Biochemist: The surface in question spans two helices and a neighbouring strand and loop on the phosphocarrier protein HPr, from unclassified Lachnospiraceae. The binder is a nanobody, numbered sequentially rather than by an antibody scheme.

Target: MRQFDFNITSEIGMHARPAAGVAREAERYKSKISITHDDITLNGKSIIGLVALKARFGDDLTITIDGPDEDEAEKGMRKALKENLG

Starting nanobody: EVQLQESGGGLVQAGGSLRLSCAASGRTSSIYEMGWFRQAPGKEREFVAEINWSSGRTYYADSVKGRFTISRDNAKNTVYLQMNSLKPEDTAVYYCAALAHYRGWTLYWGQGTQVTVSS

Computed backbone of the complex, before any changes:
Amino acid sequence: MRQFDFNITSEIGMHARPAAGVAREAERYKSKISITHDDITLNGKSIIGLVALKARFGDDLTITIDGPDEDEAEKGMRKALKENLG
Amino acid sequence: EVQLQESGGGLVQAGGSLRLSCAASGRTSSIYEMGWFRQAPGKEREFVAEINWSSGRTYYADSVKGRFTISRDNAKNTVYLQMNSLKPEDTAVYYCAALAHYRGWTLYWGQGTQVTVSS
Repeated sequence: MRQFDFNITSEIGMHARPAAGVAREAERYKSKISITHDDITLNGKSIIGLVALKARFGDDLTITIDGPDEDEAEKGMRKALKENLG
Repeated sequence: EVQLQESGGGLVQAGGSLRLSCAASGRTSSIYEMGWFRQAPGKEREFVAEINWSSGRTYYADSVKGRFTISRDNAKNTVYLQMNSLKPEDTAVYYCAALAHYRGWTLYWGQGTQVTVSS
């Protein structure tokens, strides 16, 4: 299991386009990927779920990854989060 | 351009079952995913279940897994939430959501339907 935090520095926050980018990266992996904001945990592969988090500029996300490819998934998710929300 | 109408909410005793429906209209060919959320009084809105429109792949919140089933009828542009083994903790307003892609991504919400589970 891998877990890390990410701080949103994109002014638009977790809108549909950034959420689609993050979810599409998450779908590349077999691991279960969860994203938590304000004690609400959602499936990181769900675009609807990510948008519904309503995470904004300056908010912290916690990413939890558990599965057979979790090392590769962590590297990919960190990059996707930076590209879409950084 | 997508409108959502929920139905099927009501009062039910603990252990009972209820089936929610959400009919989509408008530019329904643009729908990518549909899902259900719920909000209890004084709590944040929480994810319940979702279904990918083309593949039928589903995801569930842990709190409802094994008790709730999301399904779709593409011909009717409708998603369903079958809720079994209901608990008082399931009491909430249930909202339908649709994620659509047409010249950009847009998330649409219904007005919600009340589910009340009494002991």

Structural biologist: Every structure and effect on binding here is computed by a predictive model, and none is measured.

Biochemist: Does alanine in place of Leu99, with threonine in place of Gly104, damage binding?

Structural biologist: It doesn't; predicted binding improves greatly, making this the running best. The starting nanobody has no reliable placement, but now, in CDR3, Ala99 rests against HPr's Ile47 and Ile48, while Thr104 grazes its Arg17. The smaller alanine may let the surfaces meet, though either swap could be responsible.

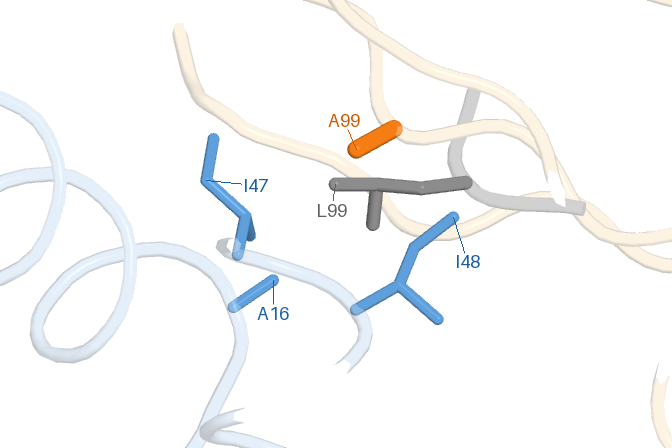
Alanine in place of Leu99 near HPr's Ala16, Ile47 and Ile48, with the old side chain gray, the new orange and target residues blue. Here and below, any dashes link polar atoms that lie close in one sampled model; the text counts only contacts that most of the models share.

Biochemist: Could tyrosine in place of Glu33 give a tighter hold?

Structural biologist: No, a far looser predicted hold. This CDR1 glutamate hydrogen-bonds to HPr's Ser46 and the backbone of Ile47 and Ile48, where a helix begins. Exposed backbone amides suit a carboxylate, which may explain why tyrosine leaves no convincing complex.

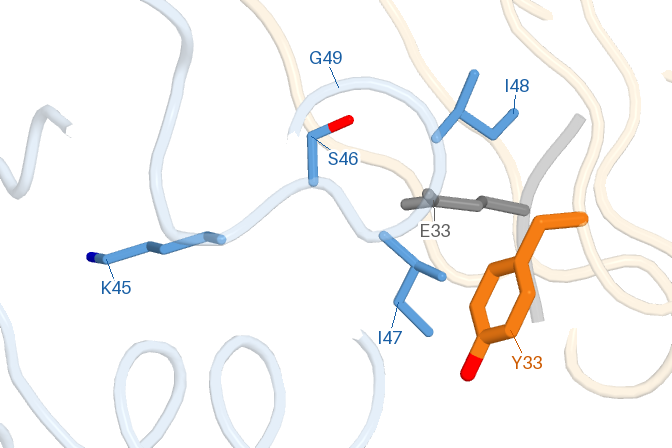
Tyrosine in place of Glu33, beside HPr's Ser46, Ile47 and Ile48.

Biochemist: How does the variant with valine in place of Tyr59 compare with the running best?

Structural biologist: It is predicted to bind more weakly. In CDR2, tyrosine hydrogen-bonds to HPr's Thr41 backbone and lies against Leu42 and Asn43. Valine, short and nonpolar, keeps only the Asn43 contact. The binder's Glu33 and Glu50 also lose hydrogen bonds to Ser46 and Asn43, respectively.

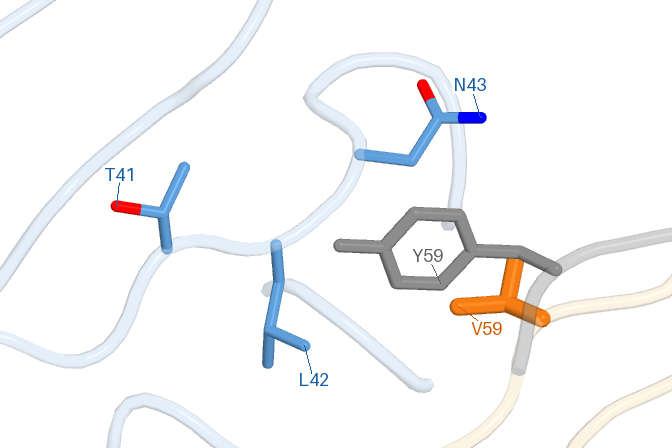
Valine in place of Tyr59, beside HPr's Thr41, Leu42 and Asn43.

Biochemist: Would methionine in place of Glu50 bind better or worse?

Structural biologist: Far worse, by prediction. This CDR2 glutamate hydrogen-bonds to HPr's Asn43 and Ser46. Methionine presumably cannot satisfy those polar partners, and the nanobody's placement becomes uncertain.

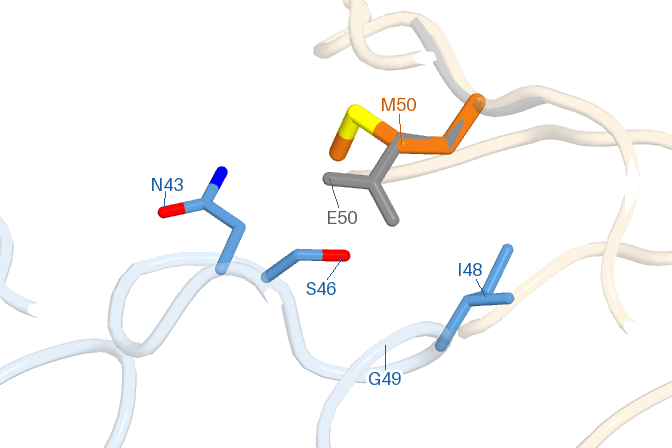
Methionine in place of Glu50, overlaid on the earlier design's pose near HPr's Asn43 and Ser46.

Biochemist: Would glutamine in place of Trp105 count as affinity maturation?

Structural biologist: No, it sharply erodes predicted affinity. The CDR3 tryptophan bridges HPr's helices, touching Ala20, Arg24 and Ile47. Glutamine gives no dependable arrangement, probably for want of that broad ring.

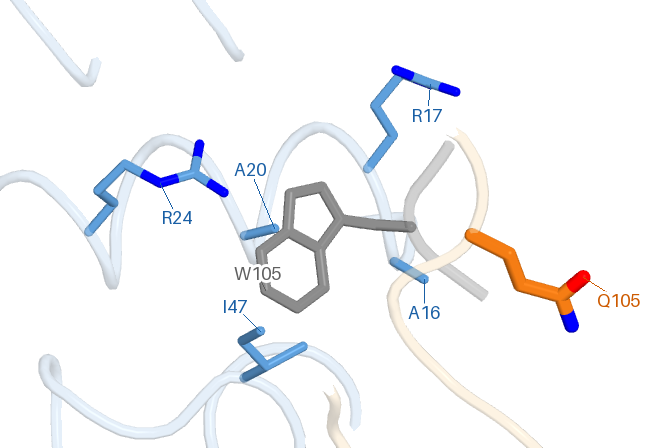
Glutamine in place of Trp105, near HPr's Ala20, Arg24 and Ile47.

Biochemist: Would you expect valine in place of Tyr32, with lysine in place of Trp105, to loosen the hold?

Structural biologist: Yes, the modelled hold loosens greatly. Both original rings, including Tyr32 in CDR1, lean on HPr's Ile47, and without them no clear binding mode emerges. Lysine may also be repelled by HPr's nearby arginines, but the swaps' effects cannot be separated.

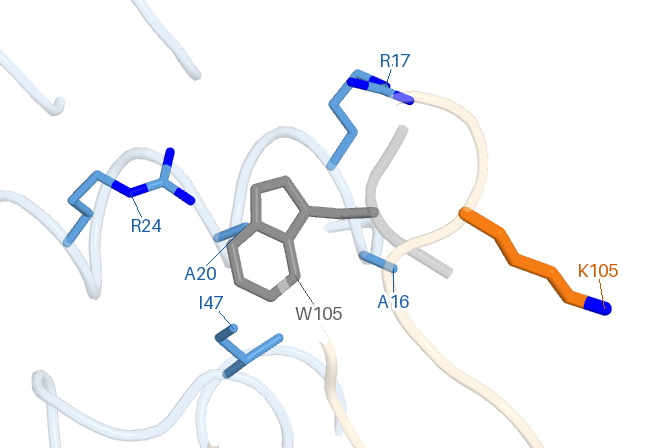
Lysine in place of Trp105, near HPr's Arg17, Arg24 and Ile47.

Biochemist: Does valine in place of Leu107 harm binding?

Structural biologist: It doesn't; predicted binding improves, and the swap joins the running best. Either side chain at this CDR3 position meets HPr's hydrophobic Ile48 and Val51, so the contacts don't explain the gain.

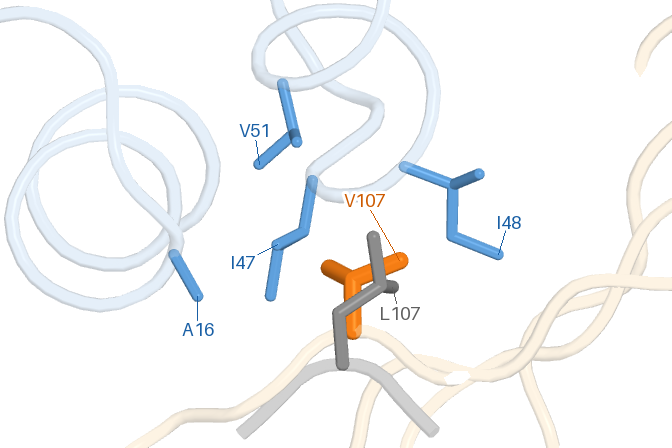
Valine in place of Leu107, near HPr's Ile48 and Val51.

Biochemist: Could threonine in place of Glu33 tighten the hold?

Structural biologist: No, the computed hold is looser. Threonine only brushes HPr's Ile48 and seems too short to make glutamate's backbone hydrogen bonds. New contacts elsewhere, including a hydrogen bond from the binder's Tyr32 to HPr's Glu27, apparently don't compensate, and the binder's Arg57 loses its salt bridge to Glu27.

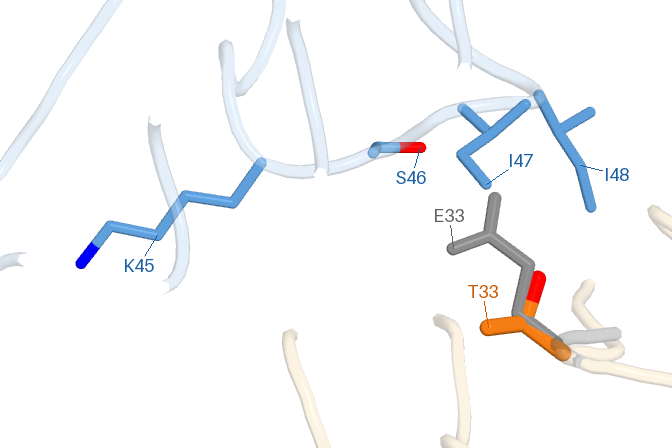
Threonine in place of Glu33, beside HPr's Ser46, Ile47 and Ile48.

Biochemist: Describe how proline in place of Glu33, with histidine in place of Tyr59, compares with the running best.

Structural biologist: Predicted binding is much weaker. Glutamate bonds to HPr's helix backbone and tyrosine touches its Asn43, whereas this variant cannot be placed with confidence. Proline's side chain cannot hydrogen-bond, a plausible cause, although histidine may contribute.

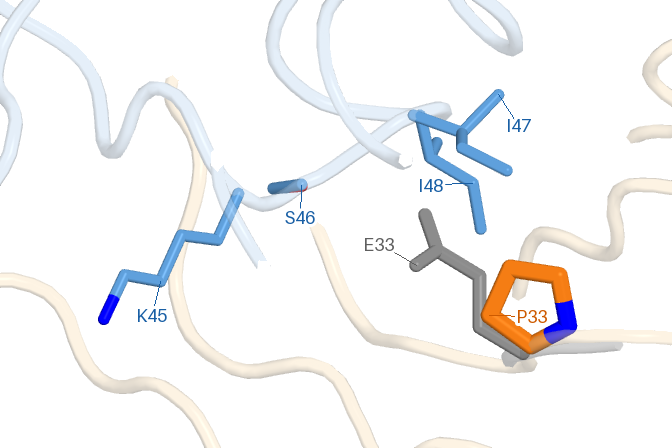
Proline in place of Glu33, beside HPr's Ser46, Ile47 and Ile48.

Biochemist: Would tryptophan in place of Glu33 do better or worse?

Structural biologist: Far worse in the prediction. Tryptophan still touches HPr's Ile47 and Ile48, but without the backbone hydrogen bonds. The nanobody shifts, making other contacts while its Tyr32 leaves Ile47. Hydrophobic bulk seems a poor substitute for the carboxylate.

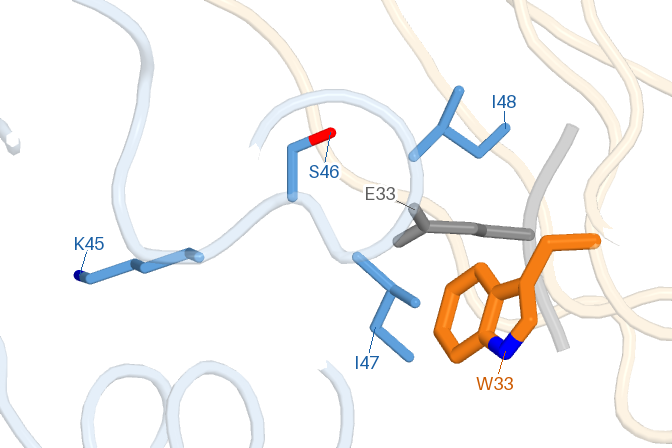
Tryptophan in place of Glu33, beside HPr's Ser46, Ile47 and Ile48.

Biochemist: Would phenylalanine in place of Tyr32, with asparagine in place of Thr104, mature affinity?

Structural biologist: No, predicted affinity stays about flat, so neither is kept. Phenylalanine retains tyrosine's contact with HPr's Ile47 but not Arg24, and asparagine loses threonine's faint touch on Arg17. Unless the effects cancel, neither the tyrosine hydroxyl nor the threonine seems essential.

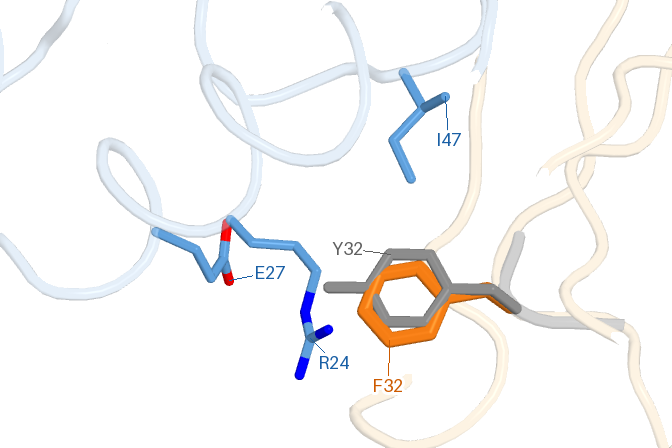
Phenylalanine in place of Tyr32, near HPr's Arg24, Glu27 and Ile47.

Biochemist: Assess whether lysine in place of Gly35, with glutamine in place of Tyr59, damages binding.

Structural biologist: It does; predicted binding suffers badly. Where the CDR1 glycine hardly reaches HPr's Ile48, lysine presses against it and hydrogen-bonds to Ser46, while the binder's Glu50 loses its own Ser46 bond. Glutamine only skims Asn43, where tyrosine sits snugly. Lysine may displace a better partner, but either swap could be costly.

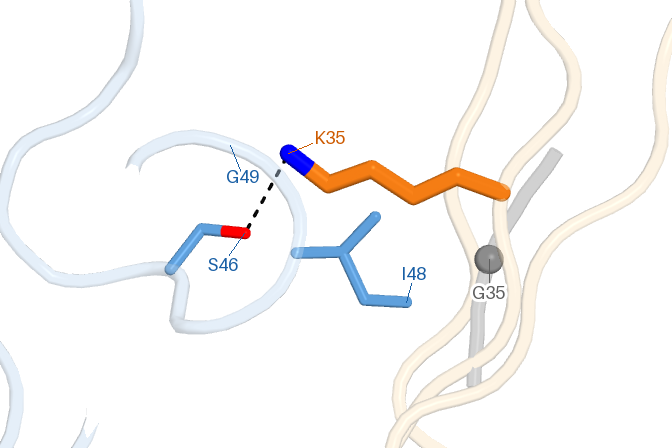
Lysine in place of Gly35, near HPr's Ser46, Ile48 and Gly49.

Biochemist: Could proline in place of Glu33, with leucine in place of Val107, strengthen the hold?

Structural biologist: No, the expected hold is far looser. Proline touches HPr's Ile47 and Ile48 without bonding to their backbone, and the binder's Glu50 takes over those bonds but lets go of Asn43. Leucine keeps Val51 and loses Ile48. Restoring leucine undoes an earlier gain, so proline cannot take all the blame.

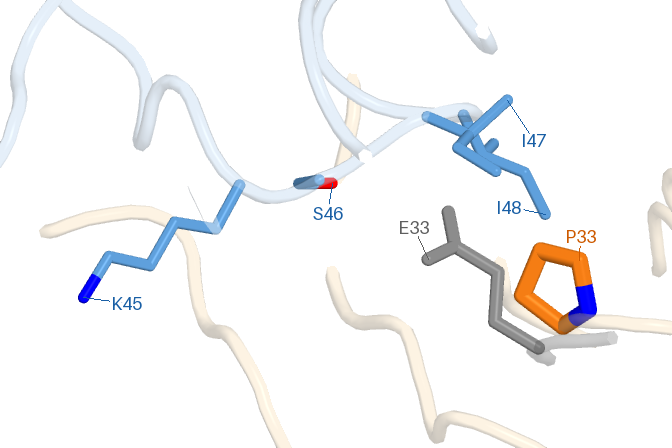
Proline in place of Glu33, with HPr's Lys45 through Ile48.

Biochemist: How does aspartate in place of both Tyr59 and Thr106 compare with the running best?

Structural biologist: It is predicted to bind more tightly, and both swaps are carried forward. Asp59 keeps the contact with HPr's Asn43 and adds a hydrogen bond, as the binder's Glu50 gives up its own. The binder's Arg57 gains a bond to HPr's Lys45 backbone. Position 106, in CDR3, just grazes HPr's Ala16 either way, so Asp59 looks the likelier contributor, though no variant isolates it.

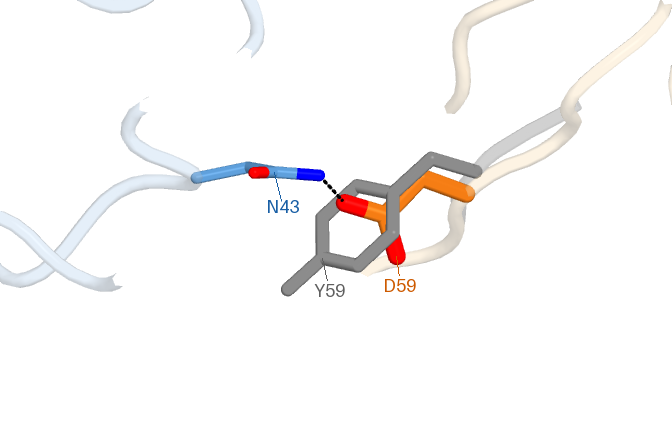
Aspartate in place of Tyr59, beside HPr's Asn43.

Biochemist: Would leucine in place of Arg57, with valine in place of Ala99, bind better or worse?

Structural biologist: Much worse, as modelled. In CDR2, leucine forfeits arginine's salt bridge to HPr's Glu27 and its Lys45 backbone bond, finding no steady partner. Valine meets Ile47 and Ile48 as alanine does. The lost charge may matter, as may crowding at position 99.

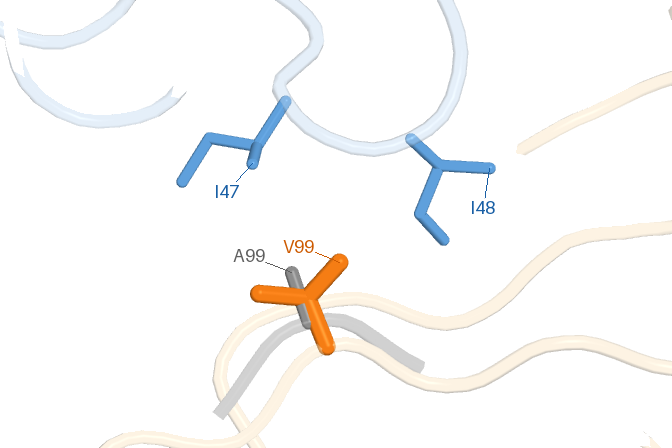
Valine in place of Ala99, beside HPr's Ile47 and Ile48.

Biochemist: Would leucine in place of Tyr32, with valine in place of Ala97, be affinity-maturing?

Structural biologist: No, predicted affinity falls steeply. Tyrosine lies against HPr's Arg24 and Ile47, while leucine scarcely reaches Ile47. In CDR3, valine keeps alanine's contact with HPr's Ile48, but the binder's Ala99, Val107 and Trp109 lose theirs. Extra bulk may wedge that pocket apart, though the missing ring could also matter.

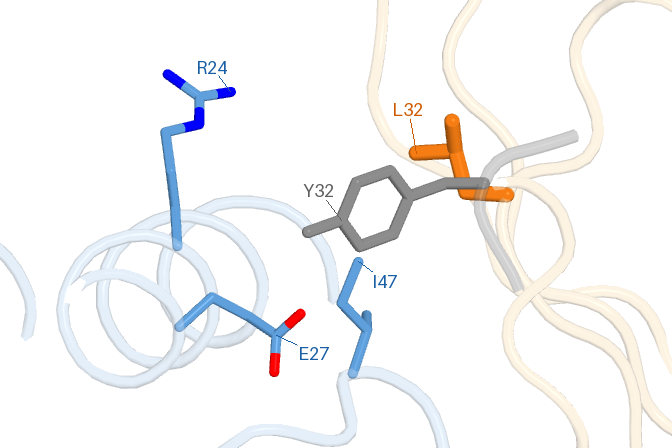
Leucine in place of Tyr32, near HPr's Arg24, Glu27 and Ile47.

Biochemist: Which design comes out best overall?

Structural biologist: The one carrying Asp59, Ala99, Thr104, Asp106 and Val107. It has a confidently modelled interface and far better predicted binding than the start.

Final nanobody: EVQLQESGGGLVQAGGSLRLSCAASGRTSSIYEMGWFRQAPGKEREFVAEINWSSGRTDYADSVKGRFTISRDNAKNTVYLQMNSLKPEDTAVYYCAAAAHYRTWDVYWGQGTQVTVSS

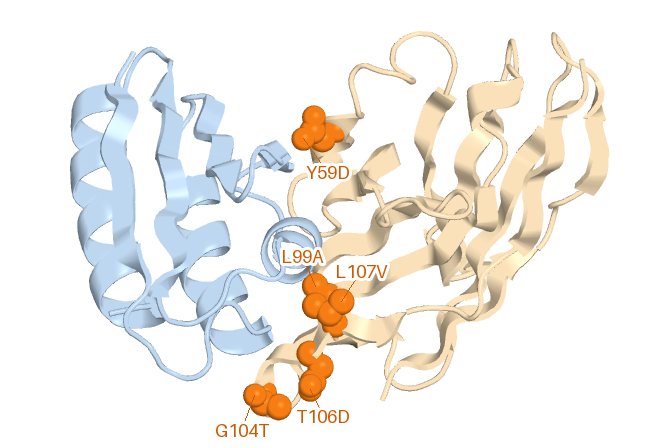
The whole final complex, with HPr pale blue, the nanobody pale orange and side chains that differ from the start as orange spheres.

Biochemist: So what does this target want from a binder?

Structural biologist: The predictions favor a close hydrophobic fit around HPr's Ile47 and Ile48. On the binder, that means an aromatic ring at 32, tryptophan at 105, valine at 107 and probably small residues at 97 and 99, supported by framework Phe37 and Trp109.

They also favor specific polar partners: the binder's Glu33 for the backbone at the start of HPr's helix, Glu50 for Ser46 and, less certainly, Asp59 for Asn43 and Arg57 for Glu27. They argue against replacing Glu33, Glu50 or Trp105, or putting valine at 59. Paired swaps further caution against adding bulk at 35, 97 or 99, even where the larger side chain still touches the target.